# Refining a minibinder against the putative phosphatase YieH

Target, from the putative phosphatase YieH of Flavobacteriaceae: MKQYKCVIFDCDGVLVDSEPVSIQVLVDIANEYGANIDLAYGMEHFKGSFFDACKRMISELAQKELPDSLESEYRQRSLKLLKKI

Starting binder, 93 residues: SMLVRAMLAVVKKIKKLIKKIKKELIKQGKSTGPADEMFKLFTEVEEIVKAAGEEPEGKRQIRAKSQTAMKYASKYGSPGLLVDIELIIELAQ

In silico complex, binder last:
């Protein structure tokens, strides 16, 4: 609780600074499937996009179909990191 | 309380993200119904957090409504919205 309360409080950017953490997680997942992208790509192309569009982009970059479990894996991995901050 | 303040901050962020999603749906010529439903759910969550955010029944209602909203967010949400909804569910454990 205390660790991510500091991230959550007092600033739109800082309070929702979950996005640098969560976009890095999505980039990491994408690279595990073979997309070969970096955080800058994720911030430019994933951050403002519908998650379905992000999945399609990752699938195209990796040339693989993504599992139905991708969303839940993304959410849980992101939450785990936020709980540590 | 620290927990209630954290929950309110997350809910307010969620509502801002939903407004951005609504604007994008309008821009694409799509129905705003999913955004309107999510916004209604988190307006209700916000009121529950204020009234009963530390009480077990309040937490249960927060989780239930947020889980309902997650169904819409799976199709119409951004990466950040999905994680913030997961976070409010976690805070309400």
């Amino acid at each position: 609780m205390k660790q991510y309360k500091c991230v959550i409080f007092d600033c739109d950017g800082v309070l929702v600074d979950s996005e640098p953490v969560s976009i890095q997680v999505l980039v990491d997942i994408a690279n595990e499937y073979g997309a070969n992208i970096d955080l800058a790509y994720g911030m430019e192309h994933f951050k403002g996009s519908f998650f379905d569009a992000c999945k399609r982009m990752i699938s195209e970059l990796a040339q693989k179909e993504l599992p139905d479990s991708l969303e839940s894996e993304y959410r849980q991995r992101s939450l785990k990191l936020l709980k540590k901050i | 309380s620290m927990l209630v303040r954290a929950m309110l901050a997350v809910v307010k962020k969620i509502k801002k993200l939903i407004k951005k999603i609504k604007k994008e749906l309008i821009k694409q010529g799509k129905s705003t119904g999913p955004a309107d439903e999510m916004f209604k759910l988190f307006t209700e969550v916000e009121e529950i957090v204020k009234a009963a955010g530390e009480e077990p029944e309040g937490k249960r209602q927060i989780r239930a409504k947020s889980q309902t909203a997650m169904k819409y967010a799976s199709k119409y949400g951004s990466p950040g919205l999905l994680v913030d909804i997961e976070l409010i569910i976690e805070l309400a454990q």

The binder's helix 4 lies against target helices bearing Ser22, Phe51, Tyr74 and Arg75, while helix 1 reaches the target's loop residues Leu15 and Phe50. All structures and outcomes here are computed, and no binding has been measured. Each candidate is built from, and compared with, the best design so far, called the reference.

## 1. A9R+L25F

The A9R+L25F candidate is predicted to lose affinity for the target. In helix 1, Ala9 rests against target Leu15, whereas the longer arginine meets target Phe9. Position 25 still touches target Phe50, but binder Glu24 no longer does, perhaps because the new ring crowds it. The starting design remains the reference.

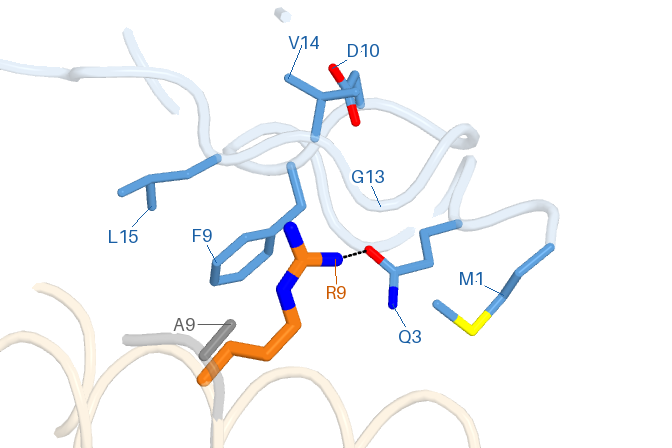
A9R near target Phe9 and Leu15, with the old side chain gray, the new one orange and target residues blue. In every panel, a dashed line is a polar contact in that particular model; the text follows the consensus of the predictions, so the two can differ.

## 2. P79I+L82D

With P79I+L82D, predicted binding goes down sharply. In helix 4, Pro79 nestles among target Ile23, Leu26, Phe51, Cys54 and Tyr74, and Leu82 lies against target Phe51, Glu71 and Arg75. The candidate cannot be placed reliably, so its contacts are unknown. Aspartate plausibly suits neither the hydrophobic surface nor the nearby glutamate. Both changes are dropped.

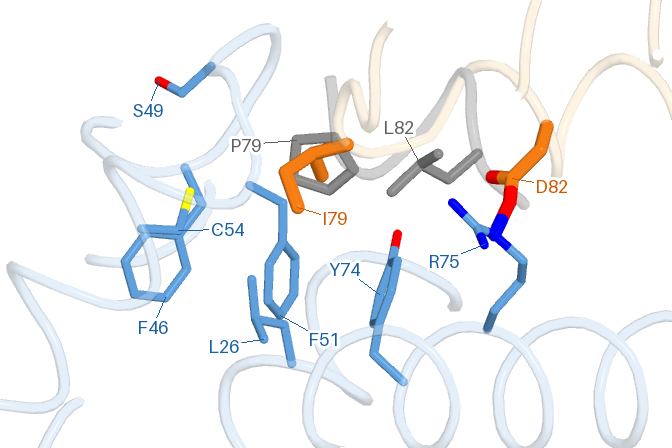
P79I+L82D with target Leu26, Phe51, Cys54, Tyr74 and Arg75.

## 3. D84E+E86R

Swapped into the reference, D84E+E86R severely impairs modelled binding. On helix 4, Asp84 hydrogen-bonds to target Ser18, and Glu86 forms a salt bridge with target Arg75. No dependable complex emerges for the candidate. Reversing the charge at 86 probably turns attraction into repulsion, though lengthening residue 84 may also hurt. The reference stands.

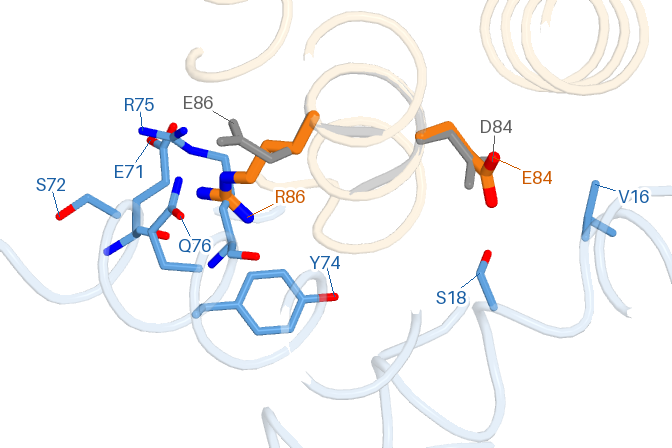
D84E+E86R laid onto the reference pose, near target Ser18, Arg75 and Gln76.

## 4. L82H+V83Y+E90Q

If the binder undergoes L82H+V83Y+E90Q, its complex is expected to form far less readily. Along helix 4, His82 hydrogen-bonds to target Glu71, which loses its bond to binder Ser74. Tyr83 reaches target Ser18, Val21 and Leu82 but gives up valine's contact with target Tyr74. Neutral Gln90 cannot keep the salt bridge to target Lys83. The new contacts apparently fail to replace the old, and the changes are discarded.

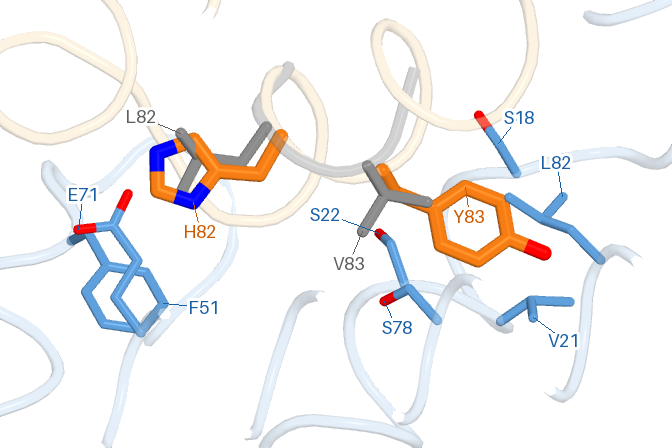
L82H+V83Y with target Ser18, Ser22, Phe51, Glu71 and Ser78.

## 5. M70Y+P79L

The M70Y+P79L candidate is predicted to engage the target much less strongly than the reference. Met70, in helix 3, normally leans on target Arg75, while the backbone of binder Pro79 hydrogen-bonds to target Tyr74. The candidate's placement is uncertain. Leucine, like isoleucine earlier, may fit less well than proline's compact ring at the start of helix 4, although neither is tested alone. Nothing is carried forward.

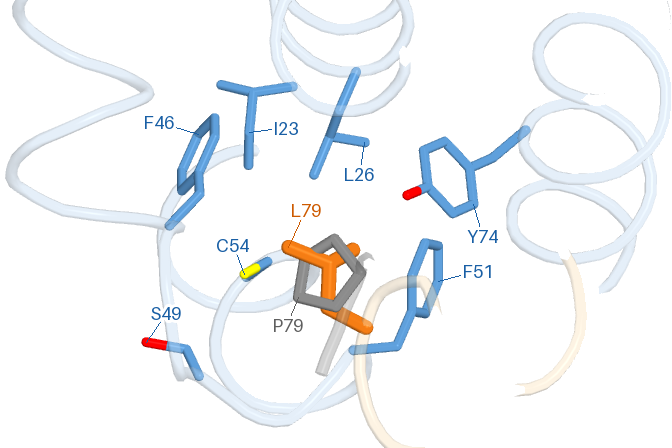
P79L among target Ile23, Leu26, Phe51, Cys54 and Tyr74.

## 6. S78M+L82G

The takeaway for S78M+L82G is that computed binding deteriorates greatly. In the binder's loop, Met78 settles against target Gly48 and Phe50, a region serine only grazes. Gly82, however, loses nearly all of leucine's packing, and binder Pro79 parts from target Phe51 and Cys54. Glycine probably leaves a gap and may loosen helix 4. The reference is unchanged.

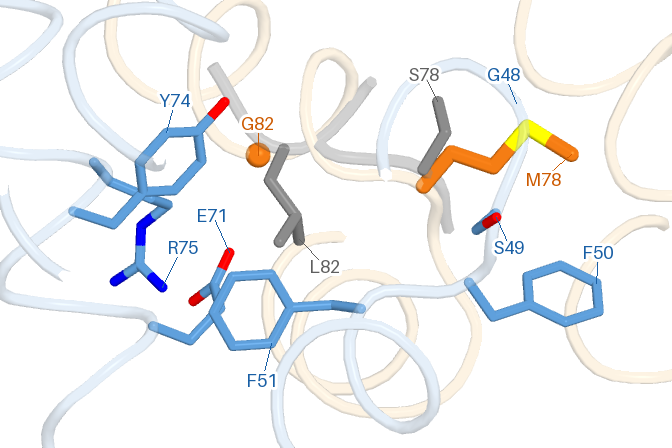
S78M+L82G with target Gly48, Phe50, Phe51, Glu71 and Arg75.

## 7. Q28F+E86L

The Q28F+E86L candidate is expected to lose affinity. In helix 1, Gln28 brushes target Phe50, and phenylalanine finds no lasting partner. Binder Leu86 still touches target Arg75 but forfeits the salt bridge, along with a hydrogen bond to target Gln76 and contact with target Leu79. The missing acid is the likelier cause. Neither change is kept.

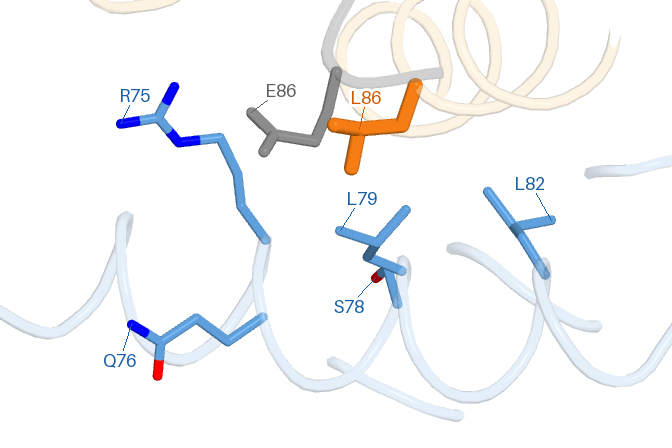
E86L beside target Arg75, Gln76 and Leu79.

## 8. L82P+L87F

With L82P+L87F, predicted binding falls steeply. In the reference, binder Leu82 covers target Phe51 and binder Leu87 touches target Ile8; the candidate has no trustworthy pose. Proline lacks a backbone amide hydrogen and may distort helix 4 at position 82, though the bulkier residue 87 could contribute. Both leucines stay.

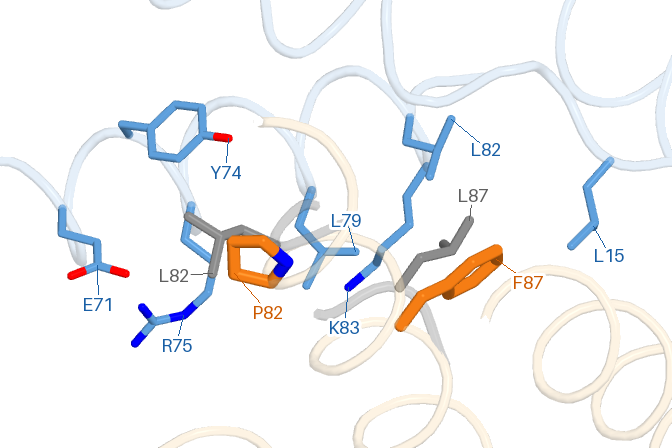
L82P+L87F with target Glu71, Tyr74, Arg75 and Leu79.

## 9. S74K+G77F

Introduced into the reference, S74K+G77F greatly weakens modelled binding. Ser74, in helix 3, hydrogen-bonds to target Glu71, and the binder's loop residue Gly77 bonds backbone to backbone with target Phe51. The candidate's contacts cannot be assigned with confidence. This close approach may leave little room for large side chains, and the reference keeps its small ones.

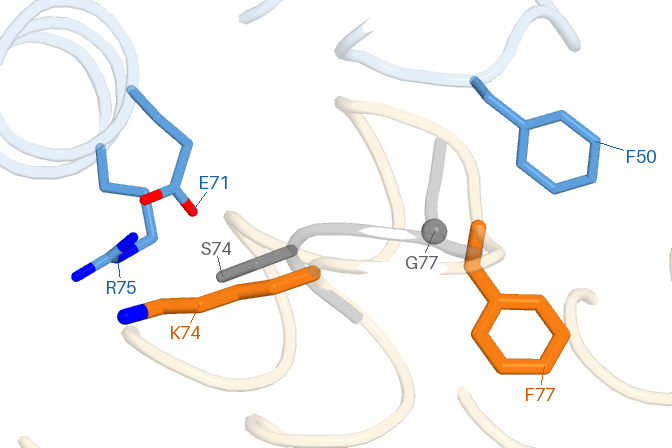
S74K+G77F near target Phe50, Glu71 and Arg75.

## 10. E57K+S78T+G80E

If the binder takes on E57K+S78T+G80E, its complex is predicted to form more readily. Binder Ser78 and Gly80 only skim the target, whereas Thr78 meets target Gly48 and Glu80 extends from helix 4 to target Glu19. Position 57, in helix 3, makes no lasting contact before or after. Elsewhere, binder Lys13 gains contact with target Leu15, while binder Glu24 leaves target Phe50.

Added packing may outweigh the repulsion Glu80 faces from target Asp17 and Glu19, but no single change can be credited. All three enter the new reference.

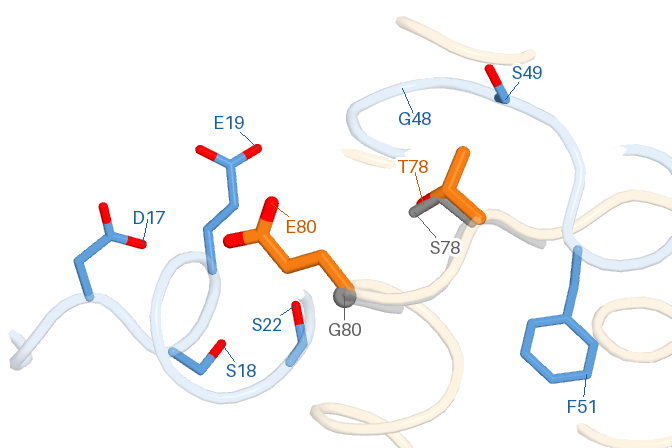
S78T+G80E with target Asp17, Ser18, Glu19 and Gly48.

## 11. I21A+E24L

The I21A+E24L candidate is computed to engage the target more strongly than the reference. In helix 1, Leu24 lies against target Phe50, where glutamate makes no steady contact; residue 21 only grazes that ring in either form. A hydrophobic partner plausibly suits the aromatic ring better. Binder Pro79 also regains target Phe51, and binder Glu80 gains a hydrogen bond to target Ser18, though binder Thr78 leaves target Gly48. This candidate becomes the reference.

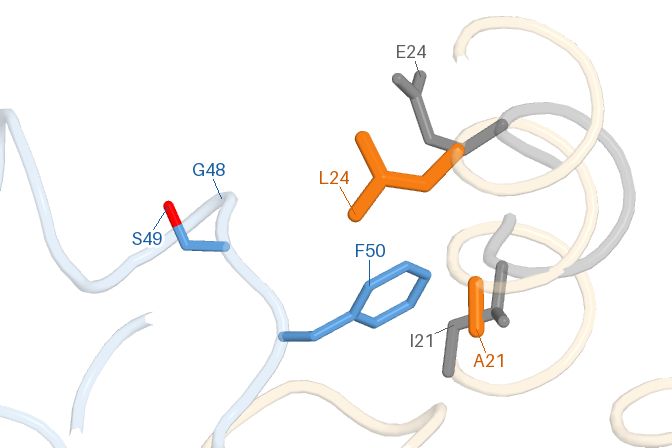
I21A+E24L beside target Gly48, Ser49 and Phe50.

## 12. E80Y+L91E

For E80Y+L91E, the result is that predicted binding deteriorates badly. In helix 4, Glu80 hydrogen-bonds to target Ser18 and the backbone of target Glu19, while Leu91 has no regular target partner. The candidate finds no convincing position. Tyrosine probably cannot reproduce those bonds, and a charge at 91 might disturb the binder itself. Both changes are rejected.

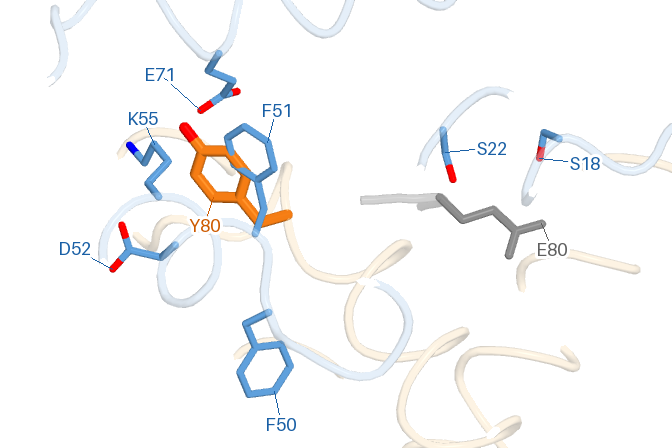
E80Y laid onto the reference pose, with target Ser18, Ser22, Phe50 and Phe51.

## 13. Q28M+E90D

The Q28M+E90D candidate is predicted to keep roughly the reference's affinity. Binder Met28 makes fuller contact with target Phe50 than glutamine does. Binder Asp90 preserves the salt bridge to target Lys83 and adds a hydrogen bond to target Tyr4. Either acid seems to serve, but the contacts do not explain why the additions bring no gain. The reference is retained.

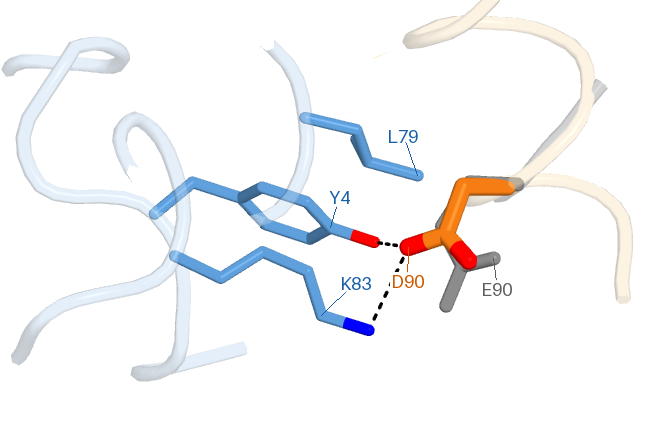
E90D with target Tyr4, Leu79 and Lys83.

## 14. A21D+Q28K+T78R

With A21D+Q28K+T78R, modelled binding stays about level. Binder positions 21 and 28 remain at the fringe of target Phe50, which may be why they tolerate charges. Arg78 stretches along target Gly48, Ser49 and Phe50, a loop threonine hardly reaches, while binder Pro79 trades packing against target Tyr74 for Ile23. Gains and losses may cancel, and the changes are not adopted.

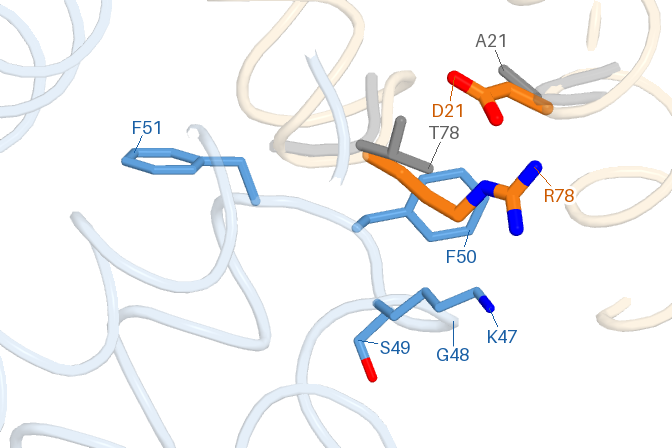
A21D+T78R beside target Gly48, Ser49 and Phe50.

## 15. L24F+L87P

Placed in the reference, L24F+L87P strongly impairs predicted binding. Binder Leu24 normally sits against target Phe50, and binder Leu87 now just brushes target Leu79 and Leu82. The candidate's pose is too uncertain to read. Proline may disrupt helix 4, so phenylalanine at 24 cannot be judged separately. The reference stands.

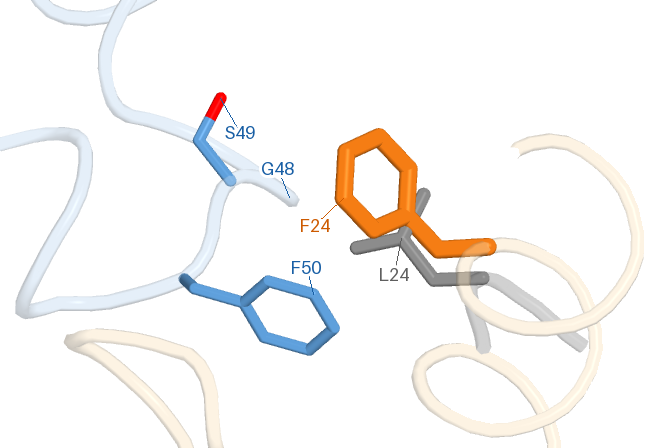
L24F near target Gly48, Ser49 and Phe50.

## 16. M2E+E86L+L91M

If the binder undergoes M2E+E86L+L91M, its complex is expected to form less readily. Position 2, in helix 1, has no steady target contact either way, and binder Met91 gains only a glancing one with target Phe9. Binder Leu86 again gives up the salt bridge to target Arg75 and contact with target Leu79, strengthening the inference that glutamate matters here. These changes are dropped.

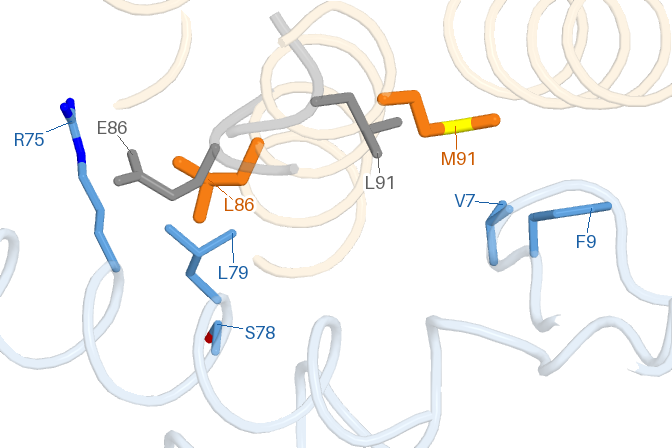
E86L+L91M with target Phe9, Arg75 and Leu79.

## The resulting design

The best design is candidate 11, which carries I21A+E24L+E57K+S78T+G80E. It is predicted to bind far better than the start, and its interface is modelled with confidence.

Final sequence: SMLVRAMLAVVKKIKKLIKKAKKLLIKQGKSTGPADEMFKLFTEVEEIVKAAGEEPKGKRQIRAKSQTAMKYASKYGTPELLVDIELIIELAQ

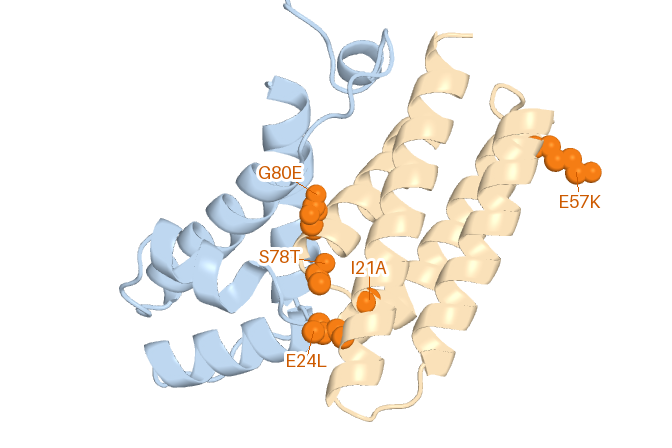
The whole final complex, with the target pale blue, the binder pale orange and side chains that differ from the start as orange spheres.

## What the target wants

The predictions favor a compact hydrophobic core on binder helix 4, with Pro79, Leu82 and Val83 covering the surface around target Phe51 and Tyr74. Acids flank it: binder Glu80 and Asp84 hydrogen-bond to target Ser18, binder Glu86 pairs with target Arg75, and either acid at binder position 90 pairs with target Lys83.

Beyond that helix, they favor leucines at binder positions 24 and 25 against target Phe50, and small residues at binder 74 and 77 that bond to target Glu71 and Phe51. Binder positions 21, 28 and 78 appear more permissive.

Because every candidate combines changes, these preferences remain inferences. They argue against replacing binder Pro79 or Leu82, removing the negative charge at 86, adding bulk at 74 and 77, or placing new prolines within helix 4.